# Nanobody substitutions at the helix and strand of UPF0102 protein Tph_c10340

A glutamate sat among the leucines of an exposed helix on the target, UPF0102 protein Tph_c10340 from the Terrabacteria group, placing a negative charge in an otherwise greasy patch. The starting nanobody covered this helix and reached a neighboring strand with its CDR3. All structures and binding outcomes described here came from computation, and none was measured.

Target sequence: MGSARSVGLRGEELALSFLSRLGYHLLEKNYRCRLGEIDLIMKDGQNLVFIEVKTRRSDSYGAPQEAVGPLKQAKIRKLARYYLMTKGIREQQVRFDVVAIRFGGGKYHIEHLKGVF

Starting nanobody: EVQLVESGGGVVQPGGSLRLSCAASGFTTRYDPYYWYRQAAGIERELIASIVVGGVSRYADSVKGRFTISRDNSENTMYLQMNSLRAEDTGLYYCVKVDIGRGSPEVTEDDVHWGQGTLVTVSS

Backbone model:
Amino acid sequence: MGSARSVGLRGEELALSFLSRLGYHLLEKNYRCRLGEIDLIMKDGQNLVFIEVKTRRSDSYGAPQEAVGPLKQAKIRKLARYYLMTKGIREQQVRFDVVAIRFGGGKYHIEHLKGVF
Amino acid sequence: EVQLVESGGGVVQPGGSLRLSCAASGFTTRYDPYYWYRQAAGIERELIASIVVGGVSRYADSVKGRFTISRDNSENTMYLQMNSLRAEDTGLYYCVKVDIGRGSPEVTEDDVHWGQGTLVTVSS
Repeated sequence: MGSARSVGLRGEELALSFLSRLGYHLLEKNYRCRLGEIDLIMKDGQNLVFIEVKTRRSDSYGAPQEAVGPLKQAKIRKLARYYLMTKGIREQQVRFDVVAIRFGGGKYHIEHLKGVF
Repeated sequence: EVQLVESGGGVVQPGGSLRLSCAASGFTTRYDPYYWYRQAAGIERELIASIVVGGVSRYADSVKGRFTISRDNSENTMYLQMNSLRAEDTGLYYCVKVDIGRGSPEVTEDDVHWGQGTLVTVSS
């Protein structure tokens, strides 16, 4: 990016800062195991939140590419169960969020989709 | 009005060290990410380090292992500790702050604040 106003923000850094400002508490960044990876695991009150961060260039209004497909959703659910098992967590309210970040026209737009799967 | 003032630049020999400071004034929060950029003559600006909430930091390969970004307990001042300096590290170093702000879902050019830069010269 050649613009002085384009700082090259990484979506995960922006999502972490945004959610932390809203009171979420970080537990894991880039959690990885044999089943795959989860971008962010955070607490929002009583909810343990598993967060997928998607970054897209915004060039038009139309069908968003923020959705997480069924295969990825199933994978994230399996990872969440594995995480709970390894931490010995038995009674925990969980939630699955997407943070979609679009950039274009000299700005970043953050869309936080709570509980979308 | 947010203002960023860099300091700590100067002339240093290869292998030497410098510590840059970035003092932020105006509206700041501990959630605002900070960045260090550098620009050598005739070259595009290079993002070299970032720090976000919780001390999570990232470095360009060109400086990894030699430079350390940090923030003080007040979280109004960011630092760049530069060790093992080389001639290619010569340039104008900019501090950048992104105002995650009042929880707005948009980050526009008005939310991105740049300092005027501090010059680092590495020469024999």

Residues are numbered sequentially along each chain, without an antibody numbering scheme. Each round made substitutions in the template, the best nanobody so far, and was judged against it.

## CDR1 at the end of the helix

In round 1, Y31W was predicted to diminish binding. In CDR1, Y31 had rested against target S20 and R21 and made a backbone hydrogen bond to S17. The tryptophan variant could not be placed reliably on the target, so a poor fit of the larger ring was only a possible explanation.

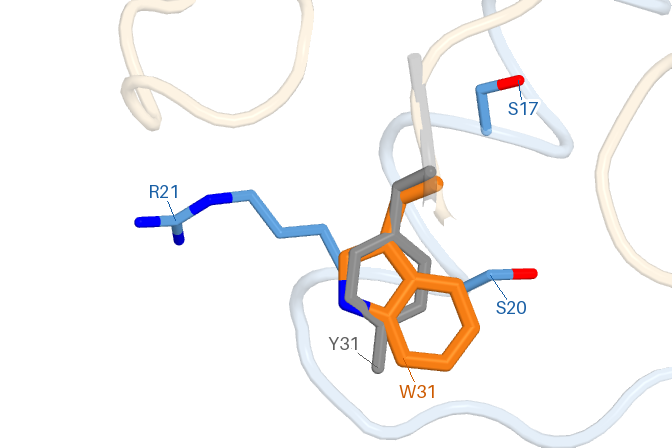
Y31W is shown near target S17, S20 and R21, with the old side chain in gray, the new one in orange and target residues in blue. In every panel, a dashed line is a polar contact in that particular model; some don't hold up in repeat predictions, and the text doesn't count them.

Round 2 combined Y31M with G103Y and was strongly disfavored by the calculation. Methionine removed the ring beside target S20 and R21, while tyrosine added bulk at a CDR3 glycine that had only grazed target F18 and R21. Again no dependable pose emerged, and the two effects could not be separated.

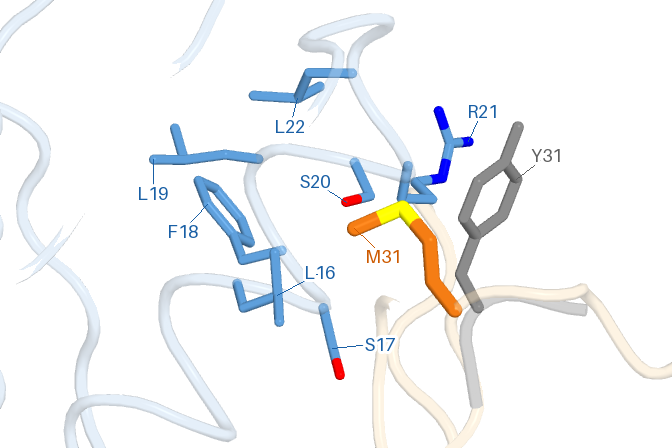
Y31M is shown with the variant laid onto the template's pose, beside target residues L16 through L22.

## CDR3 along the strand

P105T, in round 3, was predicted to boost binding and entered the template. The proline had leaned on target H109 and shared a backbone hydrogen bond with I110. Threonine kept the bond but gave up the packing. Elsewhere, binder R102 gained contact with target R21, and binder P33 eased away from S17. Threonine suits extended backbones and has the amide hydrogen that proline lacks, so it may have paired more comfortably with the strand.

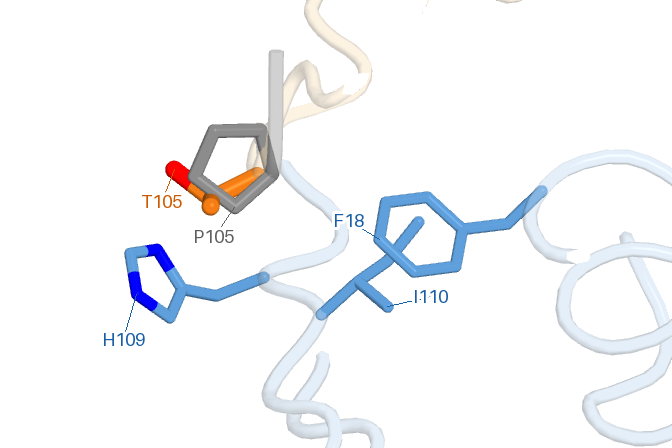
P105T is shown with target F18, H109 and I110.

## CDR1 and CDR2 across the helix face

Round 4 introduced P33I and G54Y, and the variant was expected to be a stronger binder. Where proline had only brushed target S17, I33 lay against E13, L14 and S17. In CDR2, G54 had lacked a steady partner, whereas Y54 covered target L16 and L26 and hydrogen bonded to the L26 backbone. Binder Y35 lost packing against target V7, as did binder V112 against A4 and V7. The added hydrophobic coverage plausibly outweighed those losses, although neither substitution was tested alone. Both were carried forward.

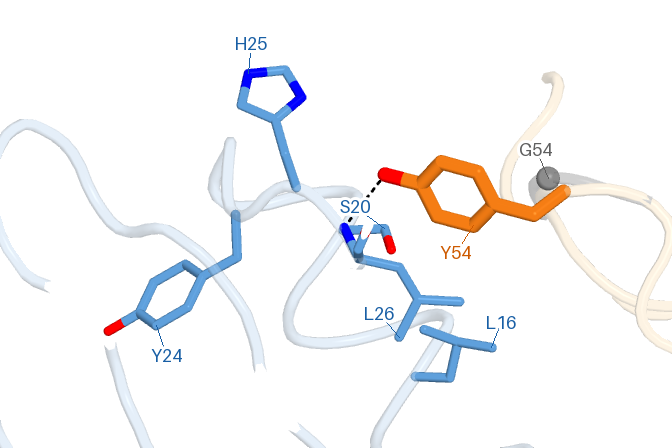
G54Y is shown with target L16, S20, Y24, H25 and L26.

For Y35V in round 5, the predicted effect was positive, and valine joined the template. The CDR1 tyrosine had pressed against target L9, which valine scarcely reached. However, binder I33 shifted its packing from target E13 to L9, binder R58 gained a hydrogen bond to the G8 backbone, and binder I100 gained contact with F18. Binder E106 lost its packing against H109. The smaller side chain may have let the surrounding residues settle more closely.

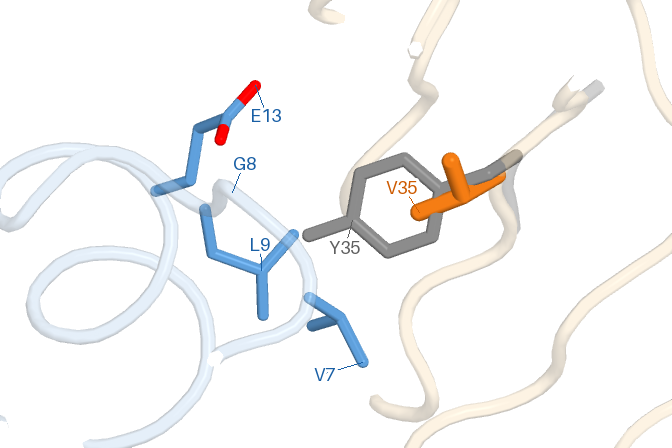
Y35V is shown with target V7, G8, L9 and E13.

## The lysine on the strand

Round 6 tested E106L, which left predicted binding about the same and was not adopted. The CDR3 glutamate had formed a salt bridge with target K107. Leucine instead lay against K107 and H109, while binder T105 lost a backbone hydrogen bond to H109. Nonpolar contact apparently made up for the polar interactions it displaced.

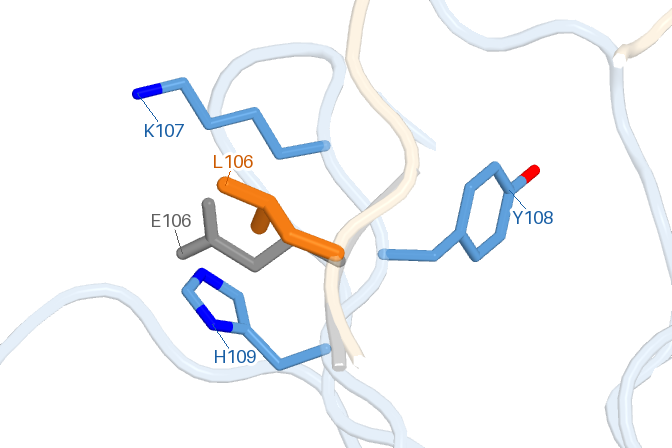
E106L is shown with target K107, Y108 and H109.

## CDR2 and the leucine patch

With V52N in round 7, the nanobody was predicted to bind much more weakly. Valine had fitted against target E13, whereas asparagine only skimmed L16 and S17. The adjacent binder V53 lost contact with L16, although Y54 gained a hydrogen bond to target S20. One possible cause was the cost of enclosing a polar amide without a good hydrogen-bonding partner.

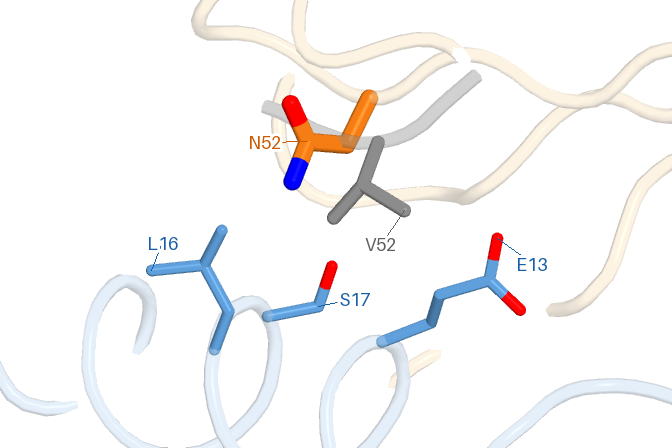
V52N is shown with target E13, L16 and S17.

Round 8 paired Y54T with R102N, and the predicted effect was strongly negative. T54 still touched target L16 but lost both the packing and the hydrogen bond at L26. In CDR3, R102 had stretched across target R21 and L22; the shorter asparagine contacted and hydrogen bonded to R21 but no longer reached L22. Binder V53 also came away from L16, and binder Y31 lost its bond to S17. Reduced leucine coverage was a likely cause, but the share of each substitution was unknown.

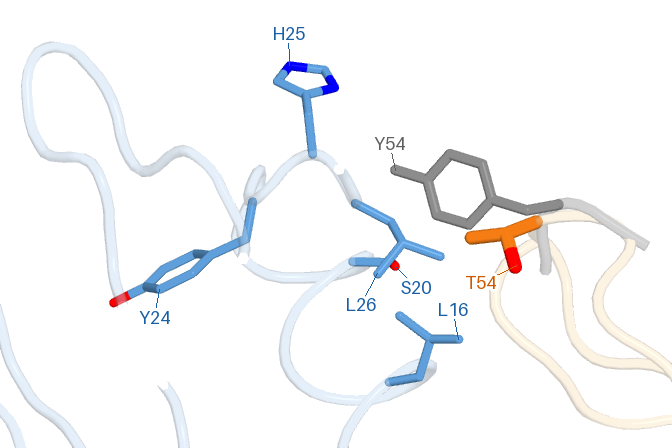
Y54T is shown with target L16, S20, Y24, H25 and L26.

## The arginines at either end of the helix

T29E was disfavored by the calculation in round 9. The CDR1 threonine had hardly reached target R21, while glutamate lay against it and formed a salt bridge. At target H109, binder E106 gained contacts and binder T105 lost its backbone hydrogen bond. These changes did not clearly explain the result, though exposed salt bridges often repay little of the cost of shedding water.

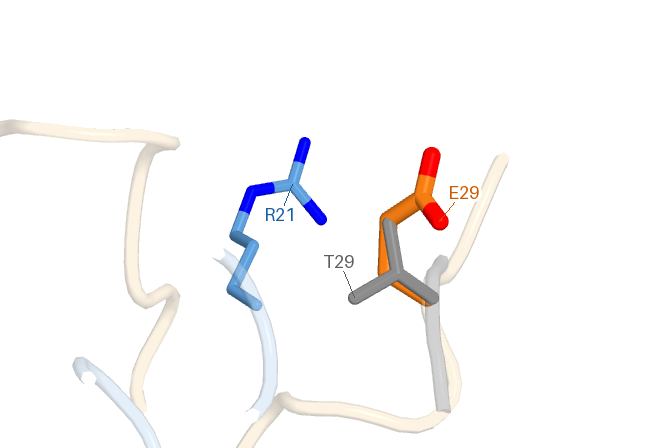
T29E is shown with target R21.

In round 10, R58D gave a variant expected to be a weaker binder. The CDR2 arginine had lain against target R10 despite their like charges, while forming a salt bridge with E13 and a hydrogen bond to the G8 backbone. Aspartate paired with R10 but put negative charge near E13 and lost the G8 bond. Binder I100 also lost its packing against F18. Engaging E13 and G8 therefore seemed more valuable than complementing R10.

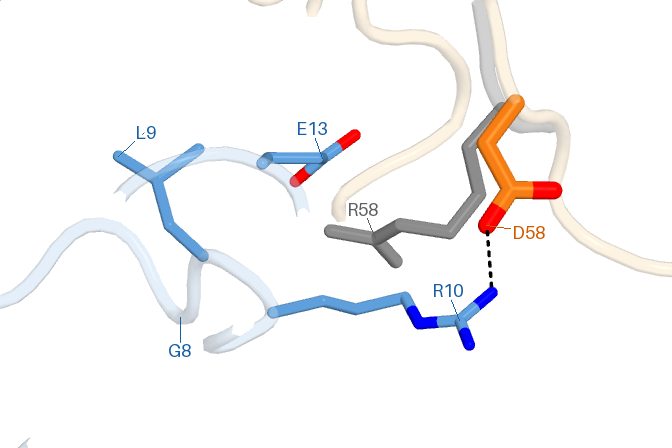
R58D is shown with target G8, L9, R10 and E13.

## The rim of the interface

The calculation was indifferent to V112N in round 11, and the template kept valine. Both side chains at this CDR3 position rested on target V7, although the variant lost the contact between binder I100 and target F18. The site was perhaps exposed enough to accommodate a polar group.

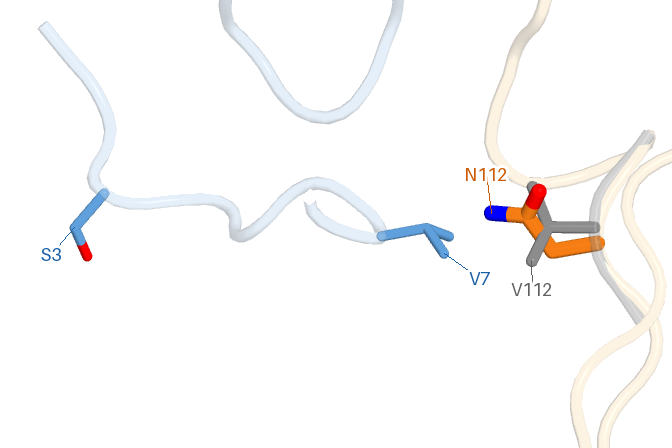
V112N is shown with target S3 and V7.

For T29S in round 12, the predicted effect was neutral, so threonine stayed. Serine turned a marginal contact with target R21 into a hydrogen bond. Binder I33 gained packing against E13, while binder I100 lost it against F18. As with glutamate, a new polar link from position 29 to R21 brought no predicted gain.

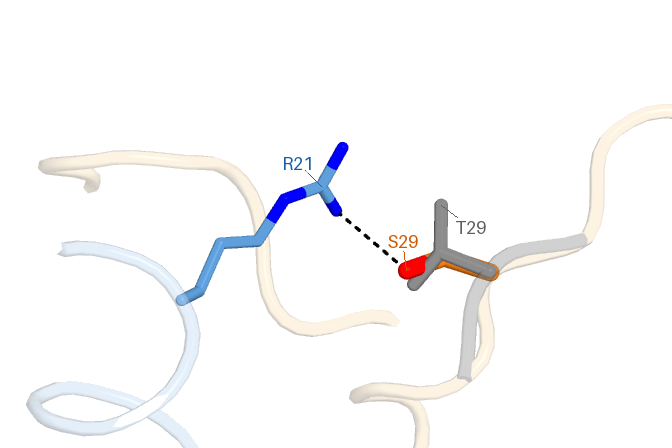
T29S is shown with target R21.

Round 13 made E109D, which was predicted to bind about as well as the template and was not retained. The CDR3 glutamate had made only glancing contact with target S3 and G106. Aspartate sat against S3 and hydrogen bonded to the A4 backbone, and other binder residues added contacts with A4, S6 and V7. This terminal stretch of the target may have been too mobile to reward them.

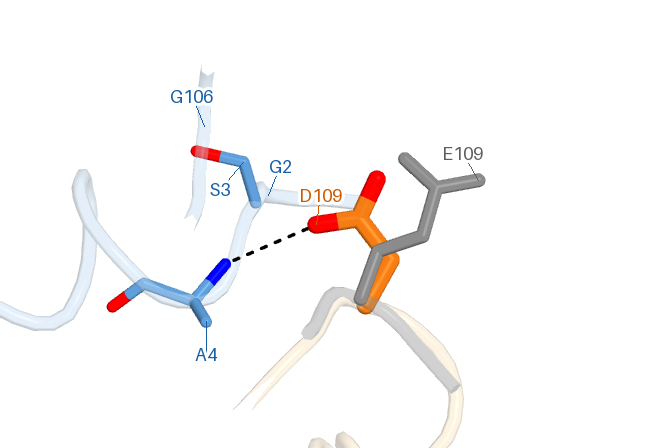
E109D is shown with target G2, S3, A4 and G106.

## The three loops over the helix

I100Y and G101Q, made together in round 14, were predicted to diminish binding. In CDR3, I100 had nestled against target S17 and F18. Tyrosine kept the backbone hydrogen bond to R21 but moved its packing onto that arginine, which binder R102 ceased to cover. Position 101 was only loosely engaged before and after. Leaving hydrophobic F18 may have contributed, but a cost from replacing the flexible glycine could not be excluded.

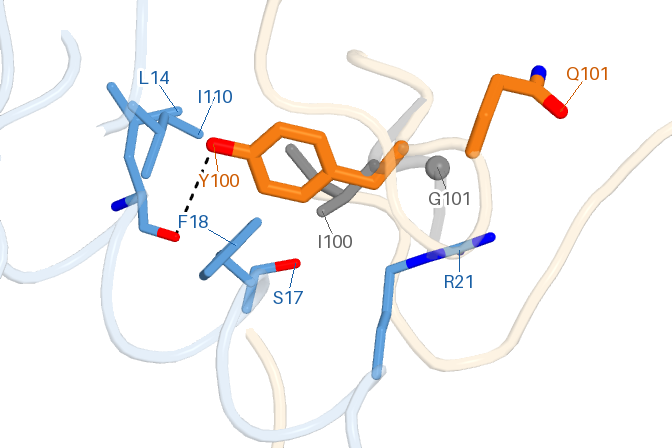
I100Y and G101Q are shown with target L14, S17, F18, R21 and I110.

Round 15 combined I33W with E109Q, giving what was expected to be a far weaker binder. I33 had contacted target L9, L14 and S17; tryptophan covered L9, E13 and L14 and hydrogen bonded to S17. Q109 added a bond to the target A4 backbone. However, binder Y31 lost its bond to S17, and binder L47 and V52 lost contact with G8 and E13, respectively. The bulky indole may have pushed its neighbors off the target, though it was not tested alone.

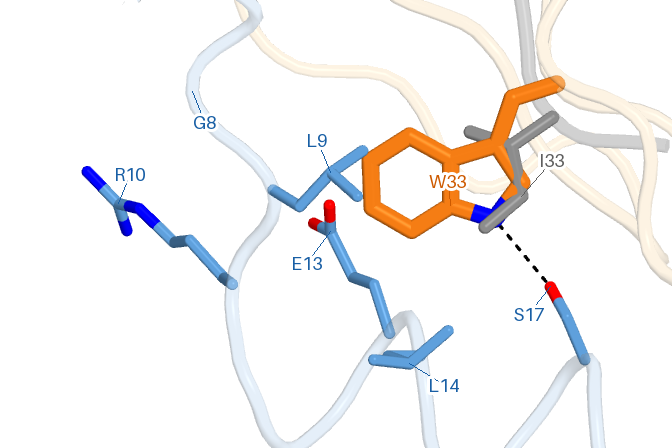
I33W is shown with target G8, L9, R10, E13, L14 and S17.

In round 16, V52G made no appreciable difference to predicted binding, and the template was unchanged. Glycine gave up the contact with target E13, but binder I33 took it over and binder V53 gained one with S17. This suggested that the penalty for V52N arose from the asparagine itself more than from the loss of valine.

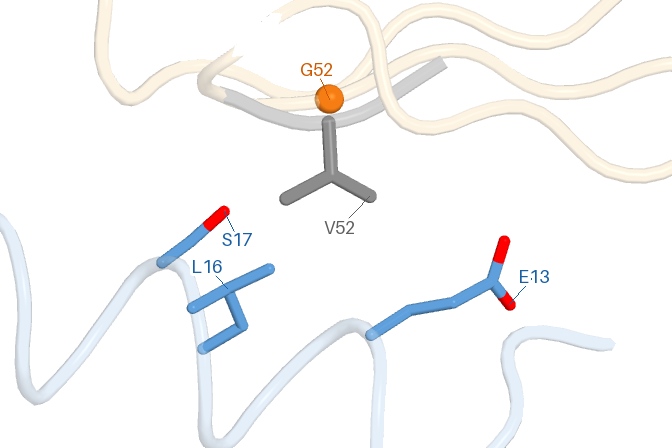
V52G is shown with target E13, L16 and S17.

The pairing of Y54S and R58H in round 17 was heavily disfavored by the calculation. Serine scarcely reached target L16 and L26 and lost the bond to the L26 backbone. Histidine stayed against target R10 but lacked the E13 salt bridge and the G8 hydrogen bond. Binder V53 also lost contact with L16, and binder T105 lost its bond to H109. The result agreed with rounds 8 and 10, without showing which substitution cost more.

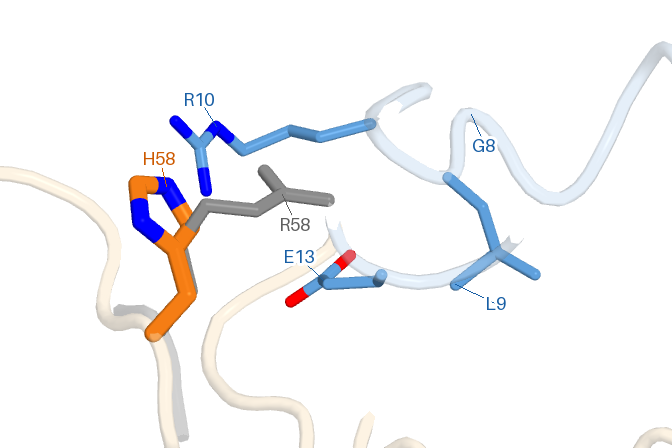
R58H is shown with target G8, L9, R10 and E13.

## The whole interface

The best design was the template established in round 5, carrying P33I, Y35V, G54Y and P105T. It was predicted to bind far more tightly than the starting nanobody, and its interface was modelled with confidence.

Final nanobody: EVQLVESGGGVVQPGGSLRLSCAASGFTTRYDIYVWYRQAAGIERELIASIVVYGVSRYADSVKGRFTISRDNSENTMYLQMNSLRAEDTGLYYCVKVDIGRGSTEVTEDDVHWGQGTLVTVSS

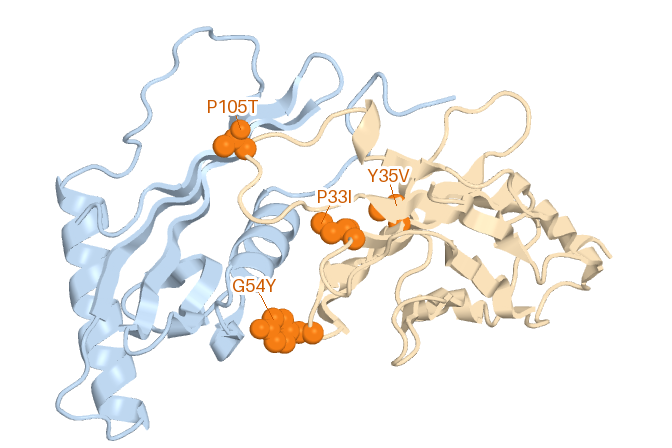
The final complex is shown with the target in pale blue, the binder in pale orange and the side chains that differ from the start as orange spheres.

The predictions favored a binder that covered the target's hydrophobic residues, with I33 on L9 and L14, I100 on F18, and Y54 spanning L16 and L26, although the evidence at these three positions came from paired substitutions. They also favored tyrosine at binder position 31, a compact valine at 35, arginine at 58 to engage target E13 and G8, and threonine over proline at 105, where CDR3 paired with the target strand.

Binder positions 106, 109 and 112 tolerated the single substitutions tried, and extra polar contacts at the rim offered no predicted benefit. The calculations argued against asparagine at 52, acidic side chains at 29 and 58, and tryptophan at 31. Less directly, they also argued against a small polar residue at 54 and a bulky aromatic ring at 33 or 100.